# Shaping a minibinder for a GST C-terminal domain

The target is a GST C-terminal domain-containing protein from Amorphochlora amoebiformis, possibly just one domain of it.

Target sequence: MYRGPMDASLRADQLKSVKSYLDFLEHLLSDPKAPGADTPAADGPFCAGSKPSLGDLVAYPTFVFIDYMLPKKFGWKDVFETRPGLARWWDAMNHWEPASRVGDEVTEALISWDNDGRWERVGIEEQVKTSTNLQWSFD

Starting binder, 84 residues: MVKELYEISKKNPKKARELVKKLYSEPVSEEDMELMARIVMEAFMGDKDALDFVNIVFLEGVVGARGGKADEALPELAKNVFMN

Folding the sequences together gives this model.
Amino acid sequence: MYRGPMDASLRADQLKSVKSYLDFLEHLLSDPKAPGADTPAADGPFCAGSKPSLGDLVAYPTFVFIDYMLPKKFGWKDVFETRPGLARWWDAMNHWEPASRVGDEVTEALISWDNDGRWERVGIEEQVKTSTNLQWSFD
Amino acid sequence: MVKELYEISKKNPKKARELVKKLYSEPVSEEDMELMARIVMEAFMGDKDALDFVNIVFLEGVVGARGGKADEALPELAKNVFMN
Repeated sequence: MYRGPMDASLRADQLKSVKSYLDFLEHLLSDPKAPGADTPAADGPFCAGSKPSLGDLVAYPTFVFIDYMLPKKFGWKDVFETRPGLARWWDAMNHWEPASRVGDEVTEALISWDNDGRWERVGIEEQVKTSTNLQWSFD
Repeated sequence: MVKELYEISKKNPKKARELVKKLYSEPVSEEDMELMARIVMEAFMGDKDALDFVNIVFLEGVVGARGGKADEALPELAKNVFMN
């Protein structure tokens, strides 16, 4: 979605897929017997239970990116507002100092890239502005 | 932990996936958090090895950790988020 020129219709379709993945992750984090689960999930706000583990490490910077890009470039509402399992997870990660420090660093890099015109040169903002027949934000 | 798993994933993705599946609940360090963030940012920038590793960890460390069957239920999430 973000790295190079892409057909507007394809980009909008891939944003719809992101919604589906957010809903799937919410289901995993909220339901002790998530669909497809062999065993109940461990108790706690993190992916593997009460403490951060590998899954949390990969997901956190991904969500820093999502939290920046989706509202600013595609007009999304806060993805956590309707997803309490993700919101609980996000809050827990932001209270773990190594993660929150990293999150600030990632956000600073994203702002720097934005100020340097990275996404303007890719044409994202122009596509959203001009392709008004496409849906760019999803709940 | 993350450094070693990432190097393994470049040479033997199947072995890396098995190791992440085995290690998904193990304690992680501040250094692991920092390195994983760099790897995720590299995946955003188009690094294929980073993207493959991020996908492995997501499938086993998030979906698998919550009891999901990533092979059956989840398409290439990282590719759809990062490469698009």

The site is mostly helical and includes the target's Tyr21, Phe24, Leu28, Val58, Pro61 and Trp113. Every structure and binding effect described here is computed rather than measured. Each round modifies the reference, the best design so far, and is compared with it.

## Round 1: K69Y/P75K

Where K69Y/P75K is made, predicted affinity slips. Neither the binder's loop position 69 nor position 75 in helix 5 touches the target steadily, before or after, so contacts do not explain the loss.

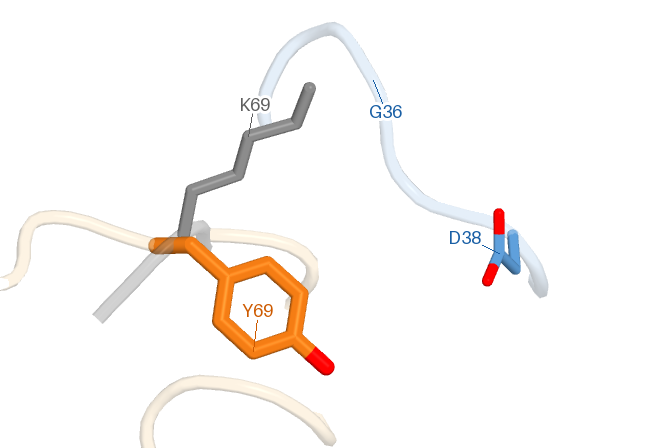
K69Y near the target's Gly36 and Asp38, with the old side chain gray, the new one orange and target residues blue. The close-ups each come from a single predicted structure, whose polar contacts are dashed; the discussion ignores those that don't recur across predictions.

## Round 2: V40Q/K69R

Predicted binding with V40Q/K69R holds. In binder helix 3, Gln40 keeps valine's packing against the target's Val58 and Pro61 and adds hydrogen bonds to Thr62 and the Val58 backbone. These may only repay the cost of burying a polar group. Binder position 69 still lacks a steady partner, and the reference stays.

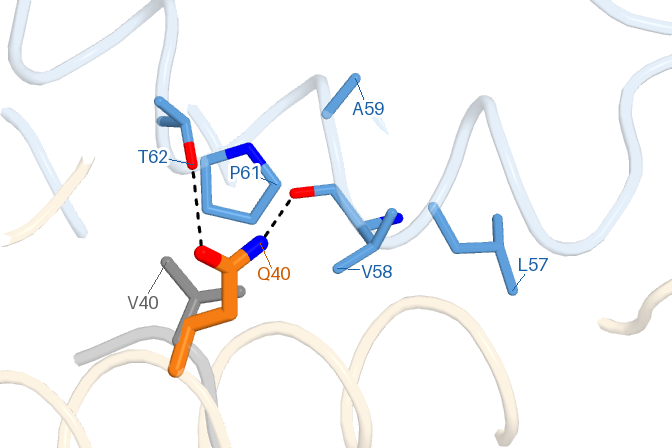
V40Q with the target's Val58, Pro61 and Thr62.

## Round 3: F58D/G68L

The F58D/G68L variant is predicted to bind worse. Phe58 in binder helix 4 rests against the target's Val58, which aspartate hardly reaches. In the binder's loop, Leu68 adds contact with the target's Phe24 and Leu28, but binder Val63 loses both. Placing a charge against a hydrophobic surface probably contributes.

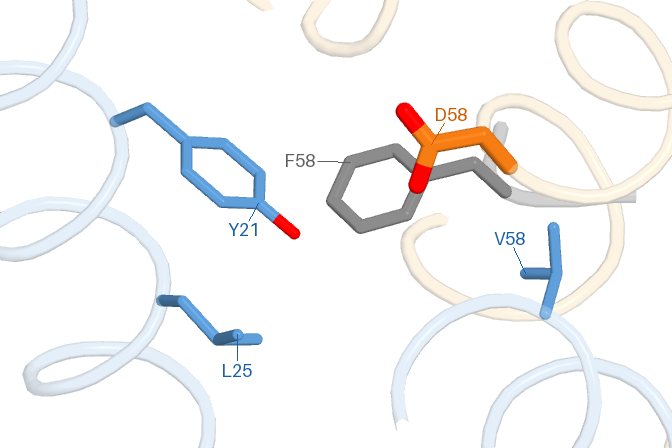
F58D with the target's Tyr21, Leu25 and Val58.

## Round 4: M36K/F82Y

M36K/F82Y greatly hurts predicted binding. Lys36 in binder helix 3 keeps methionine's contacts with the target's Leu57 and Val58, but brings a charge among them. In helix 5, Tyr82 hydrogen-bonds to the target's Thr62, which phenylalanine only grazed. Burying the lysine may be costly, though neither swap is isolated.

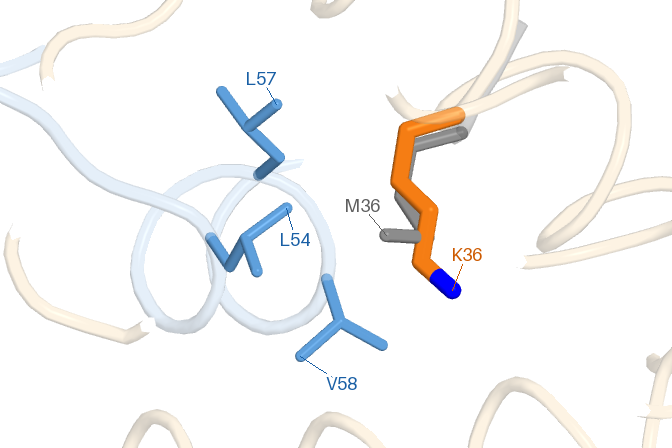
M36K with the target's Leu54, Leu57 and Val58.

## Round 5: R66I/L77I

Against the reference, the R66I/L77I variant's modelled hold is looser. Arg66 in binder helix 4 hydrogen-bonds to the target's backbone at Leu28, Leu29, Phe46 and Cys47. Isoleucine keeps the packing but cannot make those bonds, a likely cost. Binder position 77 contacts the target's Tyr21 either way.

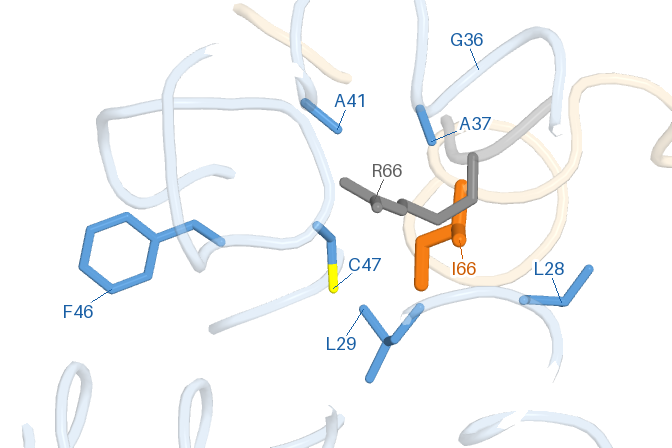
R66I with the target's Leu28, Leu29, Phe46 and Cys47.

## Round 6: S25L/F82K

The S25L/F82K variant's computed binding is judged far worse. Binder loop position 25 goes from grazing the target's Ala48 and Ser53 to grazing only Ala48. Lys82 loses phenylalanine's faint contact with the target's Thr62. Such small contact changes do not explain so large a drop.

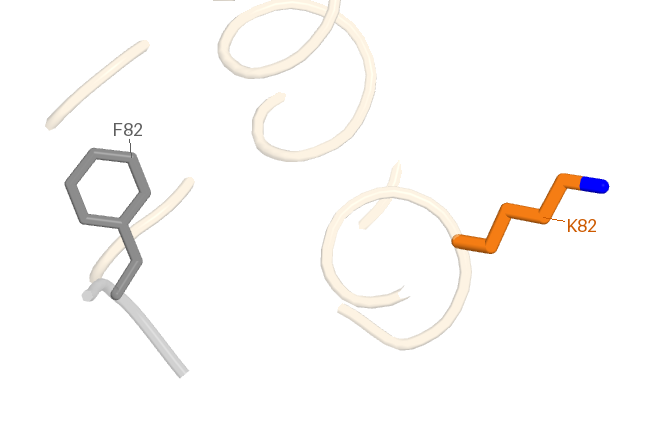
F82K, with the old binder overlaid on the new pose and no target residue near enough to draw.

## Round 7: S25A/A37L

With S25A/A37L, predicted affinity falls. Binder position 25 remains peripheral. In helix 3, Leu37 extends alanine's contact with the target's Pro61 to Val102, Glu105 and Val106, while binder Met41 loses Val106. The larger side chain may crowd out its neighbour.

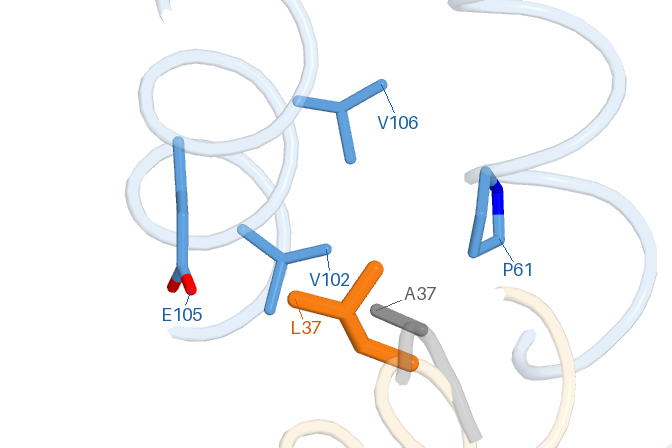
A37L with the target's Pro61, Val102, Glu105 and Val106.

## Round 8: G61F/A73V

Predicted binding with G61F/A73V worsens sharply. In binder helix 4, Phe61 presses against the target's Leu25 and Cys47, while neighbouring Val62 is drawn off the target's Cys47 and Gly55. In the binder's loop, Val73 adds the target's Tyr21 to alanine's Phe24 contact. Glycine's small size may be what lets helix 4 sit closely.

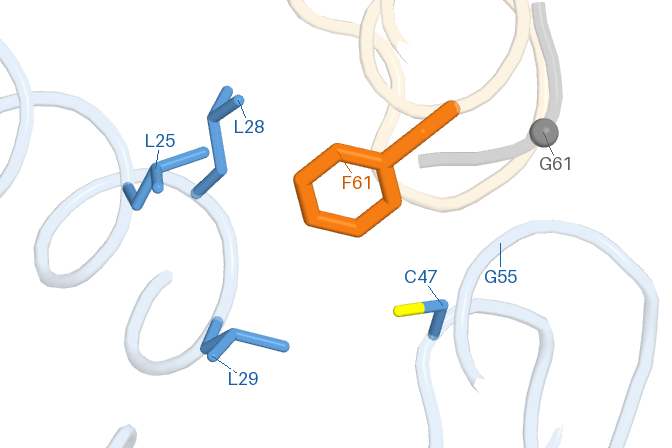
G61F with the target's Leu25, Cys47 and Gly55.

## Round 9: E30V/V40F

The E30V/V40F variant is expected to bind about as well, so the reference stays. Binder Val30, in helix 3, loses glutamate's salt bridge to the target's Arg101. Binder Phe40 keeps the target's Pro61 and trades Val58 for Thr62 and Phe65. New packing may offset the lost charge pair.

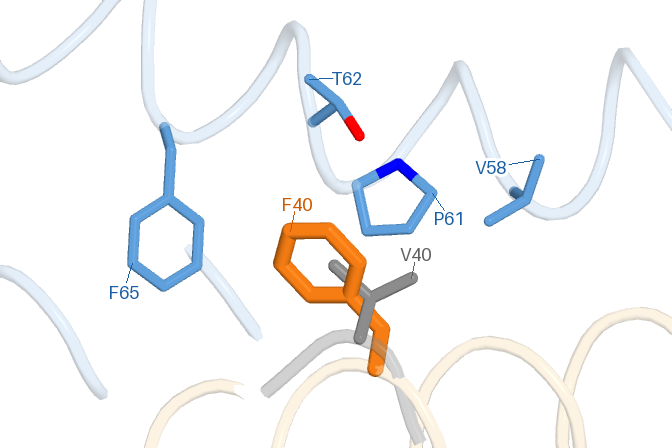
V40F with the target's Val58, Pro61, Thr62 and Phe65.

## Round 10: A37S/D71K

A37S/D71K helps predicted binding and becomes the reference. Binder Ser37 stays on the target's Pro61 and adds Val102, suggesting that a small residue fits here. Binder loop position 71 has no steady contact with either charge. In this model, binder Phe82 also nestles among the target's Val18, Tyr21, Phe63 and Ile66. Neither swap can be credited alone.

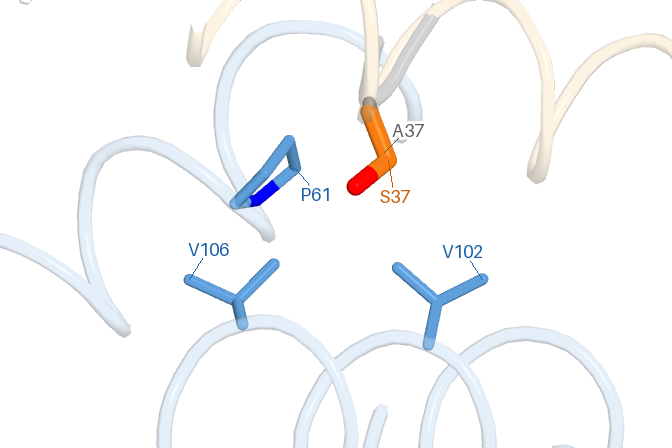
A37S with the target's Pro61, Val102 and Val106.

## Round 11: E30Q/M41F

Beside the new reference, the E30Q/M41F variant's modelled hold is looser. Binder Gln30 reduces the salt bridge with the target's Arg101 to a hydrogen bond. In helix 3, Phe41 keeps methionine's contacts with the target's Phe65, Val106 and Trp113. The lost charge or the stiffer ring could be responsible.

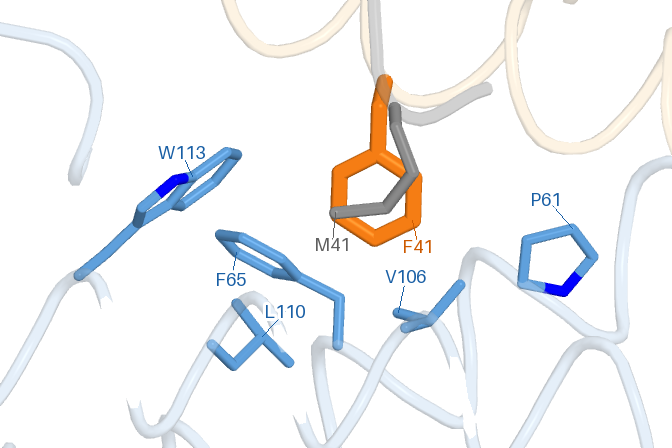
M41F with the target's Phe65, Val106 and Trp113.

## Round 12: A65L/L77Y

The A65L/L77Y variant's computed binding is judged far worse. In binder helix 4, Leu65 adds the target's Cys47 to alanine's Ala48 contact, while binder Tyr24 loses Ala48. In helix 5, leucine at 77 lies against the target's Phe24, but tyrosine only brushes Tyr21. Either larger residue may fit poorly.

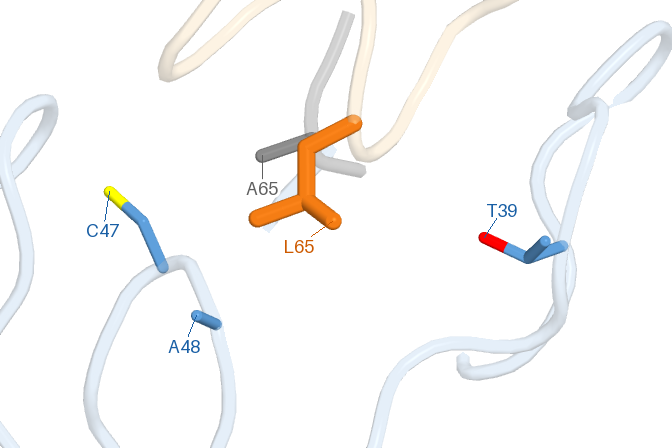
A65L with the target's Thr39, Cys47 and Ala48.

## Round 13: E30A/F82L

Where E30A/F82L is made, predicted affinity drops steeply. Binder Ala30 gives up the salt bridge to the target's Arg101, and Leu82 keeps none of phenylalanine's hydrophobic contacts. Since losing that bridge is tolerated in round 9, albeit with a different partner swap, suspicion falls mainly on position 82.

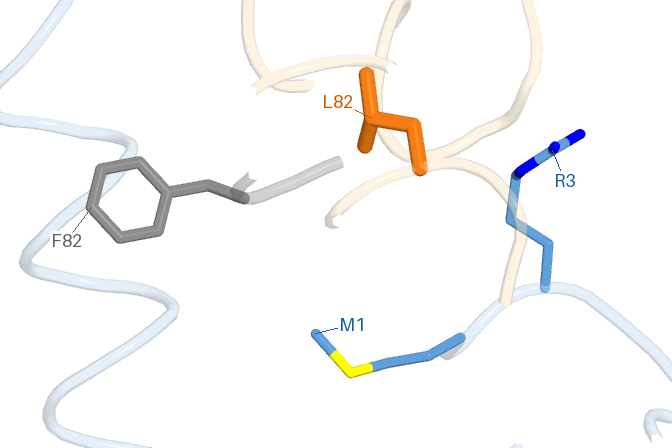
F82L near the target's Met1 and Arg3, with the old binder overlaid on the new pose.

## Round 14: M41L/A78L

Predicted binding with M41L/A78L worsens. Binder Leu41 keeps the target's Val106 but loses Phe65 and Trp113, perhaps lacking methionine's reach. In helix 5, Leu78 loses even alanine's light contact with the target's Tyr21 and Phe24.

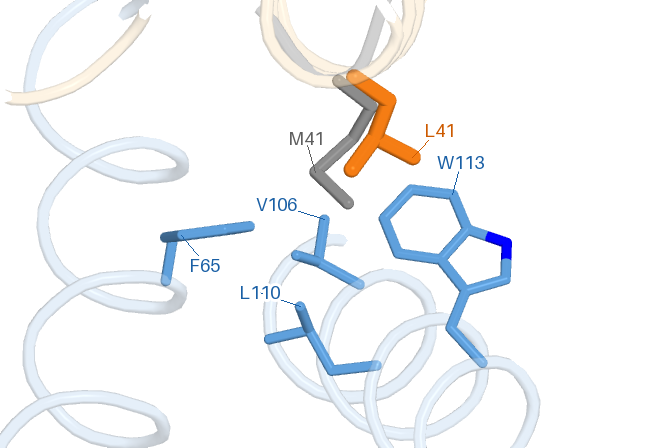
M41L with the target's Phe65, Val106 and Trp113.

## Round 15: M41L/F58M

The M41L/F58M variant is predicted to bind far worse. Binder Leu41 again retains only the target's Val106. Binder Met58 keeps the target's Val58 and Thr62 but loses Ala59. The drop exceeds round 14's, hinting that phenylalanine's broad ring matters at 58.

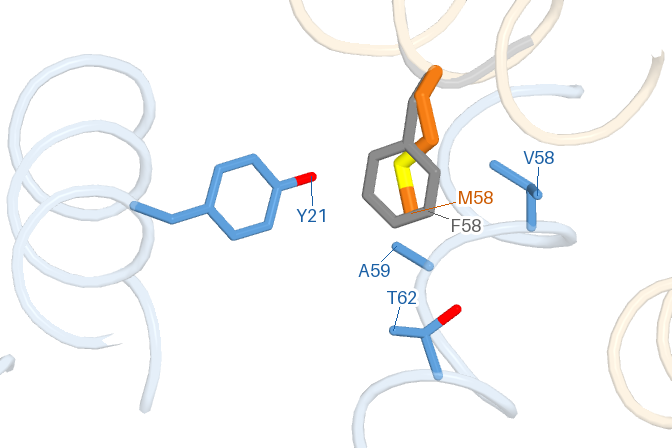
F58M with the target's Val58, Ala59 and Thr62.

## Round 16: Y24R/E26N

Y24R/E26N helps predicted binding and becomes the reference. In binder helix 2, Arg24 exchanges tyrosine's packing on the target's Ala48 for a salt bridge with Asp38, keeping the backbone hydrogen bond to Ser53. Binder loop position 26 still only skims the target's Pro52 and Ser53. The charge pair plausibly helps, but the pose also shifts, and binder Ser25 gains a hydrogen bond to the target's Asp38.

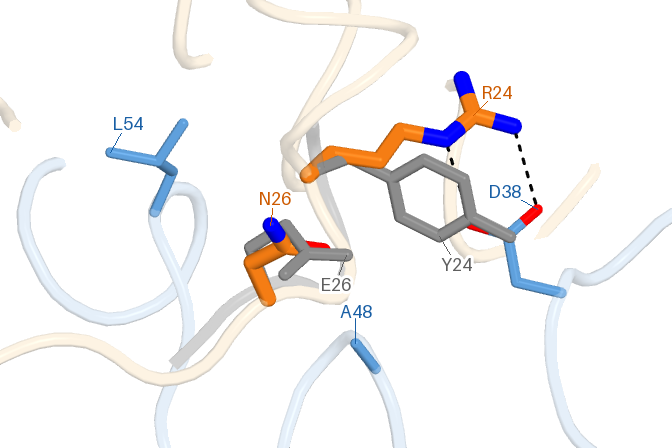
Y24R and E26N with the target's Asp38, Ala48 and Leu54.

## Round 17: R66F/L77N

Against this reference, the R66F/L77N variant's modelled hold is much looser. Binder Phe66 preserves packing but forfeits arginine's hydrogen bonds to the target's backbone at Leu28, Thr39 and Cys47, echoing round 5. Binder Asn77 abandons leucine's packing against the target's Ser17, Val18 and Tyr21. Both losses probably count.

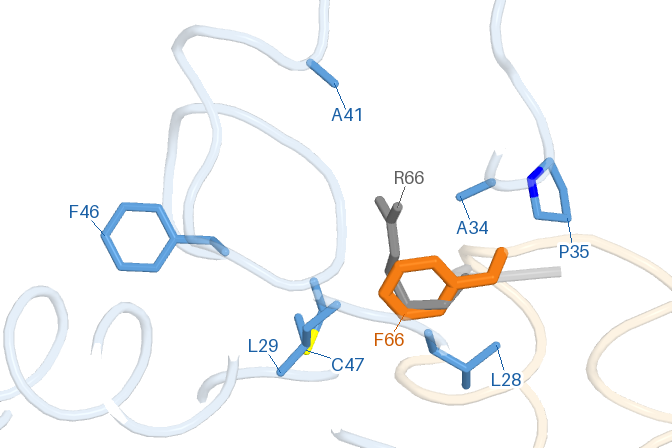
R66F with the target's Leu28, Leu29, Phe46 and Cys47.

## The final design

The best design comes from round 16 and carries Y24R/E26N/A37S/D71K. It is predicted to bind far better than the starting binder, with a confidently modelled interface.

Final sequence: MVKELYEISKKNPKKARELVKKLRSNPVSEEDMELMSRIVMEAFMGDKDALDFVNIVFLEGVVGARGGKAKEALPELAKNVFMN

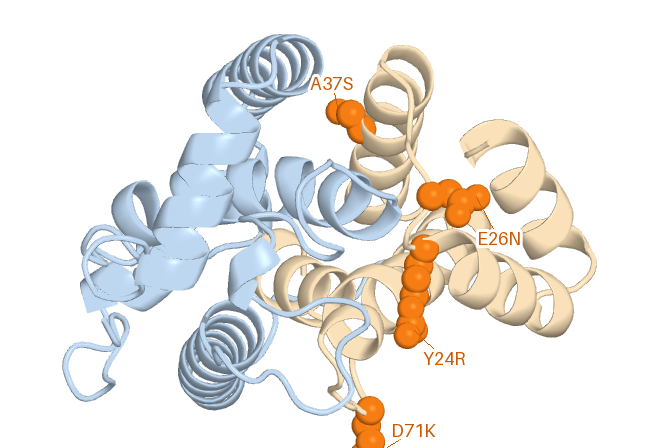
The final complex, with the target pale blue, the binder pale orange and side chains that differ from the start as orange spheres.

## What this target wants

Because swaps come in pairs, each preference is an inference. The predictions favor a hydrophobic core built from binder helices 3 and 4. Met33 and Met36 cover the target's Leu57, Phe58 covers its Val58, and flexible Met41 reaches its Val106 and Trp113. In binder helix 5, they favor Leu77 and Phe82, although that helix's contacts vary between models.

Around this core, they favor polar groups with partners: binder Arg66 for the target's backbone near Leu28 and Cys47, Arg24 for its Asp38, and, less clearly, Glu30 for its Arg101. Binder positions 37, 61 and 65 seem best kept small, while 40 tolerates glutamine or phenylalanine.

The predictions argue against charges at binder positions 36 and 58, purely hydrophobic replacements for Arg66, and bulk that adds contacts only by displacing a neighbour.